# Reading an antibody interface with a double-stranded RNA binding motif

A threonine near the end of a helix sits among the starting antibody's heavy-chain loops, offering a side chain to pack against and a backbone to hydrogen-bond with. It belongs to our target, a double-stranded RNA binding motif from Sordariomycetes.

Target: MSTTSSNASNNGQSWQDRLEELCQTTSIPSPSFQIVSDRRGGRTAWSSQVVVNGQSIAARFWYDGKNLNNAKEDAAEVALNYLLTTGLSYQAPLHAQKSW

Starting Fv: VH: QVQLVQSGAEVKKPGASVKVSCKASGYSLTQSAIHWVRQAPGQGLEWMGRISDLIDSTKYAPRLQDRVTMTRDTSTSTVYMELSSLRSEDTAVYYCARTEYLGGYLKFYWGQGTTVTVSS VL: DVVMTQSPLSLPVTLGQPASISCKSSQSVFTGKNRGFLNWFQQRPGQSPRRLIYEVSNRDSGVPDRFSGSGSGTDFTLKISRVEAEDVGVYYCMQLSVQPLTFGQGTRLEIK

Backbone model:
């Protein structure tokens, strides 16, 4: 019995690590992150998108540029929640479409 | 806590359509998925499909995909399941069920069920 | 589709005695950290299903500790250490690993 697991069950694992592990153990291709930026009034804000299970999934928020990893963590959290709430179903592209 | 309230019982003739609603009270449908599951009298549970609020996505069970449509109205926190070309074997209790992933685990809440009877 | 097979389909049990329900999947439903793919539900007569166990072995909020789940790979078990009258109903395993999501046939638990 583990009575101290509430912290230990997630200890040390980032959302990106959890998403990668899920993809690996379920044969979904590794997530692919892209950083996006938006500049307004001399400020730059940062966010991320992640492509996983055939979907491009955006982070919820925009972040300060000194911590771009928070943007990736946000996107990874959304992606993990999407996969877990809908059921995992990887369907490899039958005929990969050229994307521009 | 989230409550899922479904529309009332329906009696339909073969060939008609039925549209069942599922309203989430006390919480927004954002960041979750709604699944539809039906149960014919005296039988087990059959997954019909789901609609995701996270990325505006739907998926239907292959056996039903030609006859089922799921939609949502975010302004009223309501999802709908419509089944067309009804047959007697579609007589069942129809459940909506909400999933959300919080704190490292998946939560699963059920609506009260909607009885749909298809008879001539 | 992943086929979930339960046994027994009917389970008469004397009050106070243990009960055990098996669920086997036709393919792995992926277990482990961050993978909540095998659930157990209870449906009491005339009620909606209620989740008992998530991620193979974790009890849902408010579920008595006489219920426990175990298993890995393709073989899963729900146990009730001491059956009470309120435990009458149908029990379903369900996988949330691969769409379409699939349930076992159900195990009817009765008091005898």
């Amino acid at each position: 019995m583990s009575t101290t697991s509430s912290n230990a069950s997630n200890n040390g694992q980032s959302w990106q690590d959890r998403l990668e592990e899920l993809c690996q153990t379920t044969s979904i291709p590794s997530p692919s992150f892209q950083i996006v930026s938006d500049r307004r009034g001399g400020r730059t804000a940062w966010s991320s998108q992640v492509v996983v299970n055939g979907q491009s999934i955006a982070a919820r928020f925009w972040y300060d540029g000194k911590n771009l990893n928070n943007a990736k963590e946000d996107a990874a959290e959304v992606a993990l929640n999407y996969l877990l709430t809908t059921g995992l179903s990887y369907q490899a592209p039958l005929h990969a479409q050229k994307s521009w | 806590q989230v409550q899922l309230v479904q529309s009332g019982a329906e009696v339909k003739k073969p060939g008609a359509s039925v549209k069942v609603s599922c309203k989430a009270s006390g919480y927004s449908l954002t960041q979750s998925a709604i699944h539809w599951v039906r149960q014919a009298p005296g039988q087990g549970l059959e997954w019909m499909g789901r609609i995701s609020d996270l990325i505006d996505s739907t998926k239907y069970a292959p056996r039903l995909q030609d006859r089922v449509t799921m939609t949502r109205d975010t302004s009223t926190s309501t999802v709908y399941m419509e089944l067309s070309s009804l047959r007697s074997e579609d007589t069942a209790v129809y459940y909506c069920a909400r999933t959300e992933y919080l704190g490292g685990y998946l939560k699963f809440y059920w609506g009260q069920g909607t009885t749909v009877t298809v008879s001539s | 589709d992943v086929v979930m097979t339960q046994s027994p389909l009917s389970l008469p049990v004397t009050l106070g005695q243990p009960a055990s329900i098996s669920c086997k999947s036709s393919q792995s439903v992926f277990t482990g950290k961050n993978r909540g793919f095998l659930n157990w539900f209870q449906q009491r007569p005339g009620q909606s299903p209620r989740r008992l166990i998530y991620e193979v072995s974790n009890r849902d909020s408010g579920v008595p500790d006489r219920f426990s789940g175990s298993g890995s790979g393709t073989d899963f078990t729900l146990k009730i250490s001491r059956v009470e009258a309120e435990d009458v109903g149908v029990y379903y395993c369900m996988q949330l690993s691969v769409q379409p999501l699939t349930f076992g046939q159900g195990t009817r638990l009765e008091i005898k």

That threonine is T85. Binder residues carry the label VH or VL, target residues go unlabelled, and numbering runs sequentially along each chain. All structures and effects here are computed rather than measured, with each effect drawn from a comparison of predicted interfaces. Every step starts from the parent, the best design so far.

## Step 1: VL R35H and V98K

VL R35 in CDR-L1 rests on L22, while VL V98 in CDR-L3 has no stable contact. What do histidine and lysine do here?

Prediction: The pair is strongly deleterious, and the parent stays. No reliable pose emerges, so contacts cannot assign the blame.

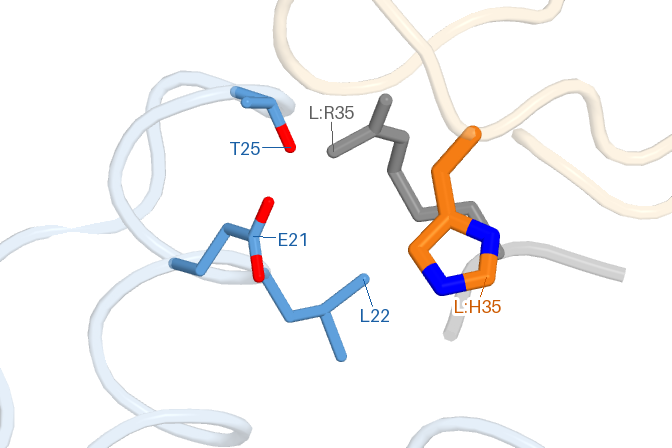
VL R35H on the parent's pose near E21, L22 and T25, with the old side chain gray, the new one orange and target residues blue. Here and below, any dashes link polar atoms that lie close in one sampled model; the text counts only contacts that most of the models share.

## Step 2: VH L54Y

VH L54 in CDR-H2 lies against V78, N81 and Y82. How does tyrosine compare?

Prediction: The modelled interaction gets stronger, and the mutation is carried forward. Tyrosine keeps N81 and Y82 and trades V78 for T85. Its broad ring probably covers this helix face better.

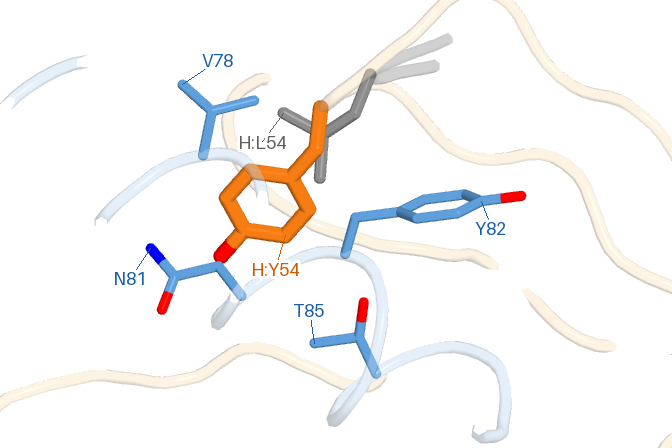
VH L54Y beside V78, N81, Y82 and T85.

## Step 3: VH Y54Q

VH Y54 now covers N81, Y82 and T85. What if glutamine takes its place?

Prediction: The modelled interaction weakens, so tyrosine stays. Glutamine only grazes R60, the pose shifts, and contacts with Y90 and P93 disappear. A flexible polar chain seems a poor substitute for the ring.

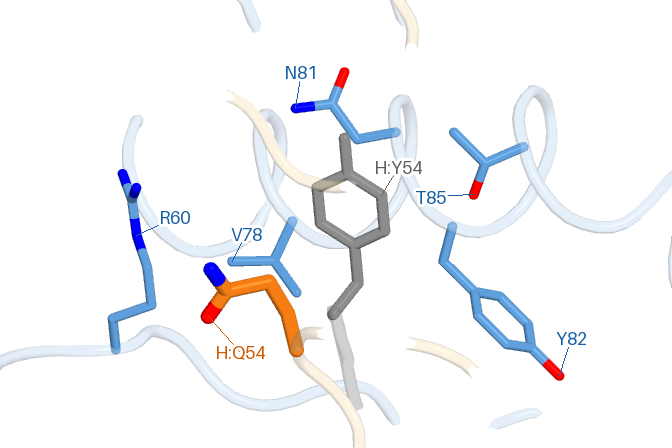
VH Y54Q with R60, N81, Y82 and T85.

## Step 4: VH A33K

VH A33 in CDR-H1 puts its methyl group against T85. How does lysine fare?

Prediction: It is highly deleterious and is dropped. The complex has no dependable pose, plausibly because a long, charged chain cannot fit beside T85.

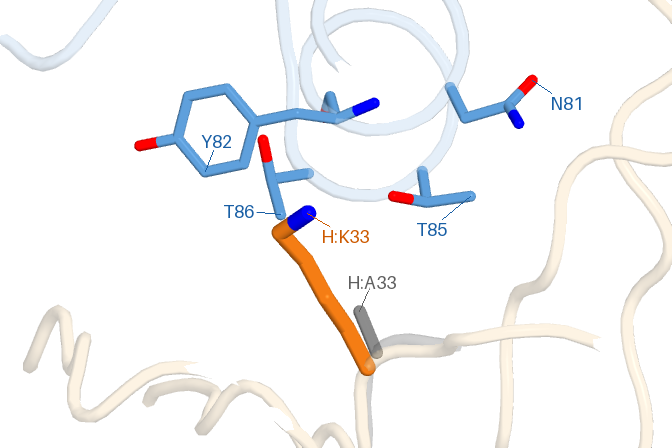
VH A33K on the parent's pose near Y82, T85 and T86.

## Step 5: VH T99N

VH T99 in CDR-H3 touches T85 and hydrogen-bonds to its backbone. What follows from a switch to asparagine?

Prediction: The modelled interaction gets much weaker, with no settled pose, and threonine stays. Asparagine can also hydrogen-bond, so the loss may lie in threonine's compact, branched shape.

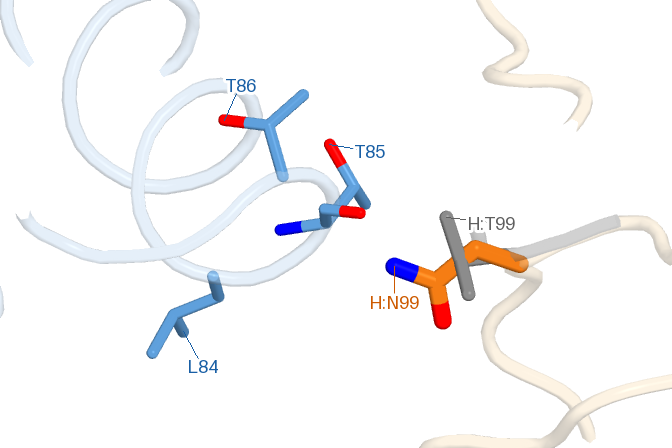
VH T99N on the parent's pose near L84, T85 and T86.

## Step 6: VL L101R

VL L101 in CDR-L3 just brushes T86. What does arginine change?

Prediction: The effect is severely deleterious, and the parent stands. The antibody cannot be placed reliably. Perhaps this position is too enclosed for a large charged group.

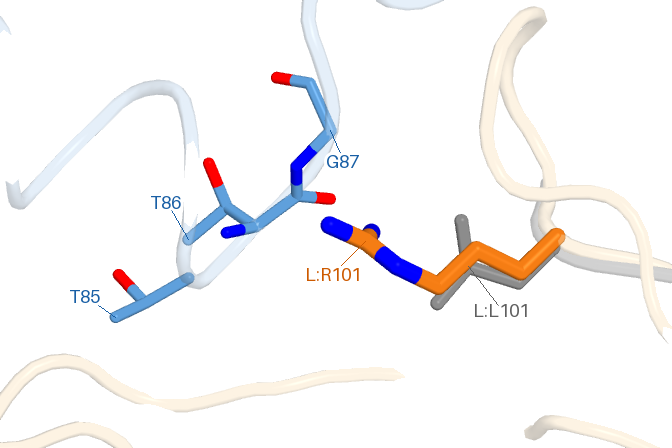
VL L101R on the parent's pose near T85, T86 and G87.

## Step 7: VH A33H and Y54L

Both VH A33 and VH Y54 touch T85, and the tyrosine also meets N81 and Y82. What happens with histidine and leucine?

Prediction: The modelled interaction weakens sharply, no trustworthy pose remains, and neither mutation is kept. Leucine supported a pose in the starting design, which points to histidine, probably through crowding at T85.

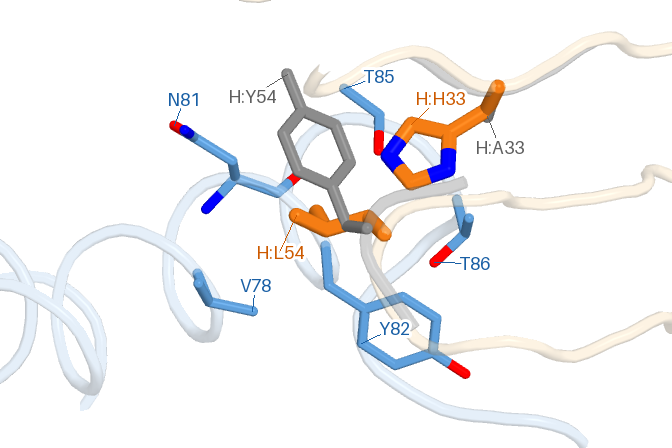
VH A33H and Y54L on the parent's pose near N81, Y82 and T85.

## Step 8: VH S57W and VL R35M

VH S57 in CDR-H2 hydrogen-bonds to Y82, and VL R35 currently leans on T25. How are tryptophan and methionine received?

Prediction: Together they are strongly deleterious and are discarded. The pose is uncertain. Replacing serine's small hydroxyl with a bulky ring could disturb the fit at Y82, but neither mutation is isolated.

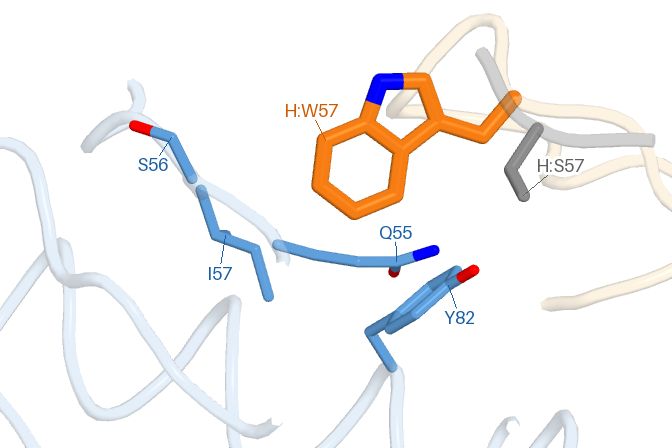
VH S57W near Q55, I57 and Y82.

## Step 9: VL V98P

In this parent, VL V98 contacts Q91. What does proline do to the loop?

Prediction: A far weaker modelled interaction, without a credible pose, leaves valine in place. Proline restricts the backbone and may distort the neighbouring CDR-L3 hydrogen bonds to the target.

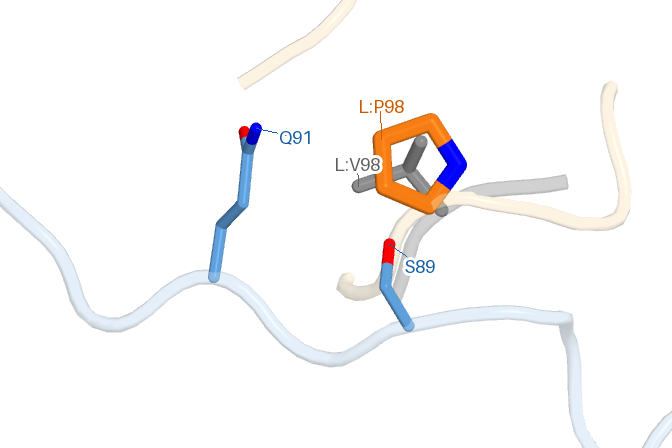
VL V98P on the parent's pose near S89 and Q91.

## Step 10: VH G104V and VL Q99R

VH G104 in CDR-H3 has no lasting contact, whereas VL Q99 hydrogen-bonds to the backbone of T86, S89 and Q91. What comes of valine and arginine?

Prediction: The combination is very deleterious, and the parent is retained. With no reliable pose, the cause stays open: valine might strain its loop, or arginine might disrupt those bonds.

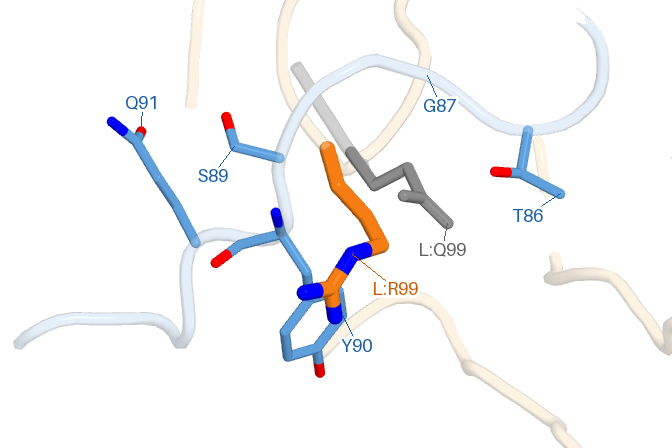
VL Q99R on the parent's pose near T86, S89 and Q91.

## Step 11: VH T58K and VL R35F

VH T58 in CDR-H2 makes no consistent contact, and VL R35 touches T25. Where do lysine and phenylalanine lead?

Prediction: The pair is beneficial and becomes the parent. In a shifted pose, VL F35 nestles against E21, L22, T25 and L84. VH Y101 gains a hydrogen bond to R18 and VL F30 reaches T25 and T26, while VH contacts with Y90 and P93 are lost. The ring likely suits this leucine-lined patch. VH K58 has no steady partner, though a contribution cannot be excluded.

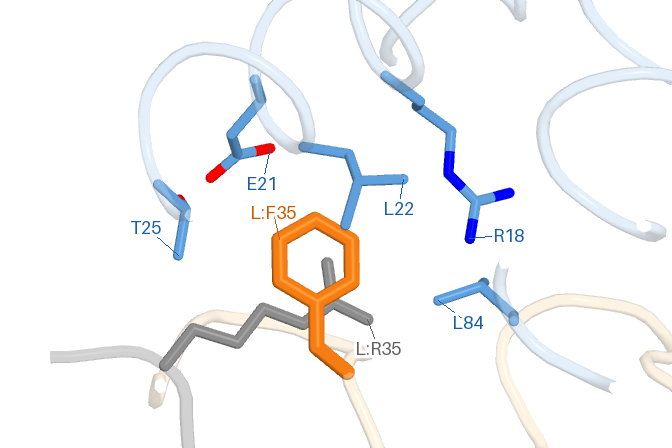
VL R35F near E21, L22, T25 and L84, with the old binder laid onto the new pose.

## Step 12: VH Y54F and T99V

VH Y54 now only skims V78, while VH T99 still touches and hydrogen-bonds to T85. What if both give up their hydroxyls?

Prediction: The modelled interaction strengthens, and both mutations are kept. VH F54 rests on R60 and VH V99 on T85. Packing is gained at L84, although VH R50 loses its hydrogen bond to Y82. Valine preserves threonine's branching, suggesting that shape matters more there than hydrogen bonding, but the credit cannot be divided.

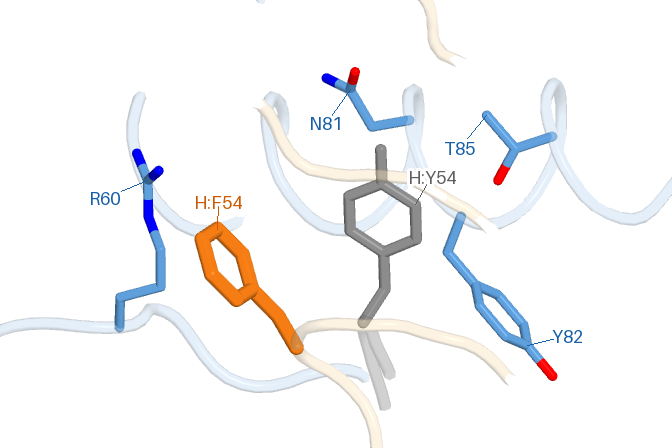
VH Y54F with R60, N81, Y82 and T85.

## Step 13: VH I55F and VL F30Q

VH I55 in CDR-H2 sits among I57, V78 and Y82, and VL F30 in CDR-L1 covers T25 and T26. How do phenylalanine and glutamine, respectively, perform?

Prediction: They are markedly deleterious, so the parent holds. VH F55 misses V78, VL Q30 keeps both threonines, and VL K33 loses its backbone hydrogen bond to R18. Poorer nonpolar packing at either site could be responsible.

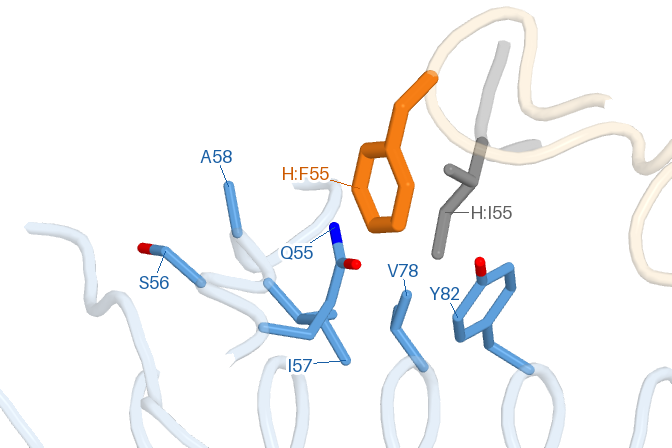
VH I55F near I57, V78 and Y82.

## Step 14: VL F35R and Q99D

VL F35 spans R18, E21, L22, T25 and L84, while VL Q99 hydrogen-bonds with G87, L88 and S89. What does a charge at each position do?

Prediction: The modelled interaction becomes much weaker, and both are rejected. The pose moves, arginine makes only glancing contacts, and aspartate bonds with S89 and Q91 but no longer G87 or L88. Either change may contribute.

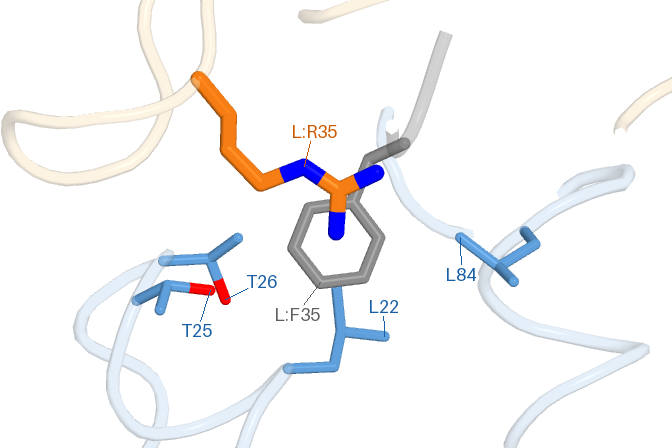
VL F35R near L22, T25, T26 and L84, with the old binder laid onto the new pose.

## Step 15: VH S52F and VL L96F

VH S52 in CDR-H2 meets Y82, and VL L96 in CDR-L3 meets T86 and G87. What is the effect of two phenylalanines?

Prediction: This pair is deleterious and is not kept. VH F52 adds N81 and T86, and VL F96 moves to T85, but contacts elsewhere with V78, T25 and R18 go. The extra bulk may unsettle the surrounding fit.

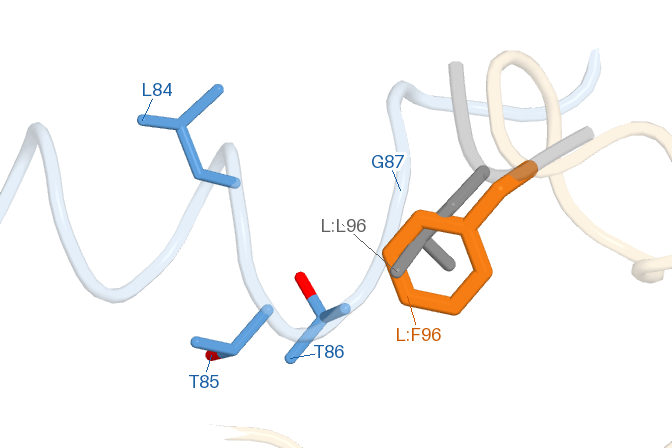
VL L96F beside T85, T86 and G87.

## Step 16: VL F35N

VL F35 bridges the helix bearing L22 and T25 and the one bearing L84. How does asparagine behave there?

Prediction: The modelled interaction is far weaker, so phenylalanine remains. Asparagine finds no stable contact, and contacts with R60, V78 and R18 are lost elsewhere. This single mutation suggests that the ring anchors the present pose.

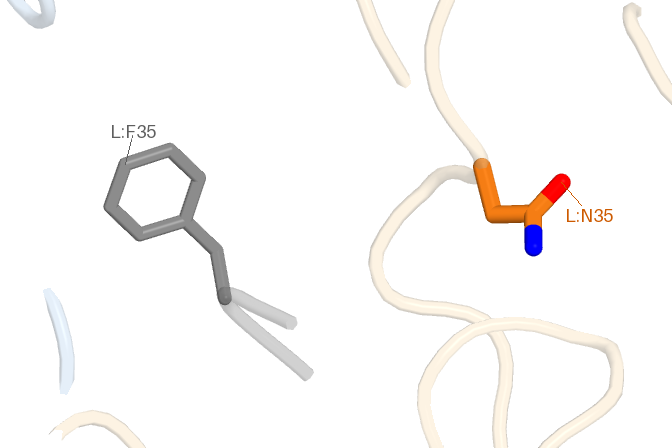
VL F35N, with the old binder laid onto the new pose and no target residue close enough to draw.

## Step 17: VH Q31W

VH Q31 in CDR-H1 lies against V78 and N81. What does tryptophan make of this spot?

Prediction: It is about neutral, and the parent is unchanged. Tryptophan keeps both contacts, adds R60 and hydrogen-bonds to E77. Packing lost elsewhere, at I57 and S89, may offset those gains.

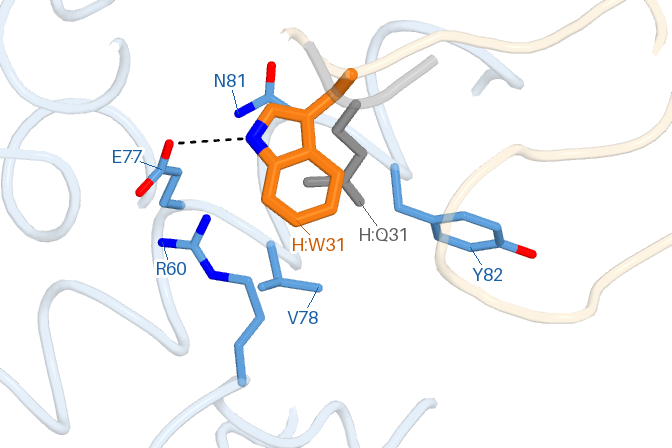
VH Q31W near R60, E77, V78 and N81.

## What does this target want?

The best design comes from step 12. It carries VH L54F, T58K and T99V with VL R35F, and its modelled interaction is far stronger than that of the start.

Final Fv: VH: QVQLVQSGAEVKKPGASVKVSCKASGYSLTQSAIHWVRQAPGQGLEWMGRISDFIDSKKYAPRLQDRVTMTRDTSTSTVYMELSSLRSEDTAVYYCARVEYLGGYLKFYWGQGTTVTVSS VL: DVVMTQSPLSLPVTLGQPASISCKSSQSVFTGKNFGFLNWFQQRPGQSPRRLIYEVSNRDSGVPDRFSGSGSGTDFTLKISRVEAEDVGVYYCMQLSVQPLTFGQGTRLEIK

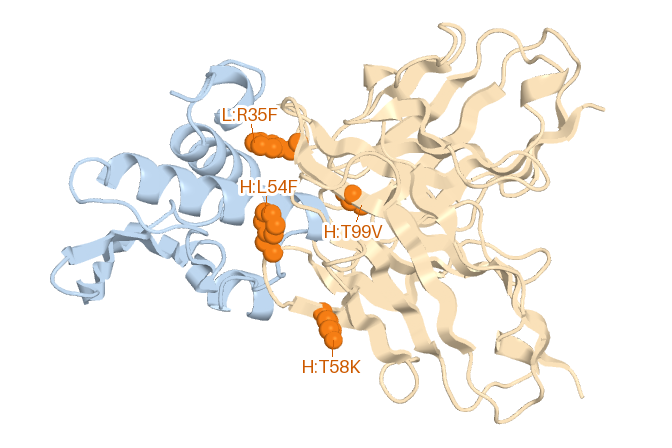
The final complex, with the target pale blue, the binder pale orange and side chains that differ from the start as orange spheres.

Around T85, the predictions favor compact residues: alanine at VH 33 and a branched side chain such as valine at VH 99, with VH H35 bonding to the target's backbone. On the flanks they favor rings, with phenylalanine at VL 35 against L22 and L84, and an aromatic residue at VH 54. In the preferred pose, VH Y101 bonds to R18, VH I55 and VH S57 hold Y82, and VL S97 and VL Q99 hydrogen-bond along the loop from G87 to S89.

The predictions argue against bulk or charge at VH 33, arginine at VL 101, proline at VL 98, and polar amides at VH 54, VH 99 or VL 35. They favor fit over size, since a larger side chain can gain contacts of its own while others slip away.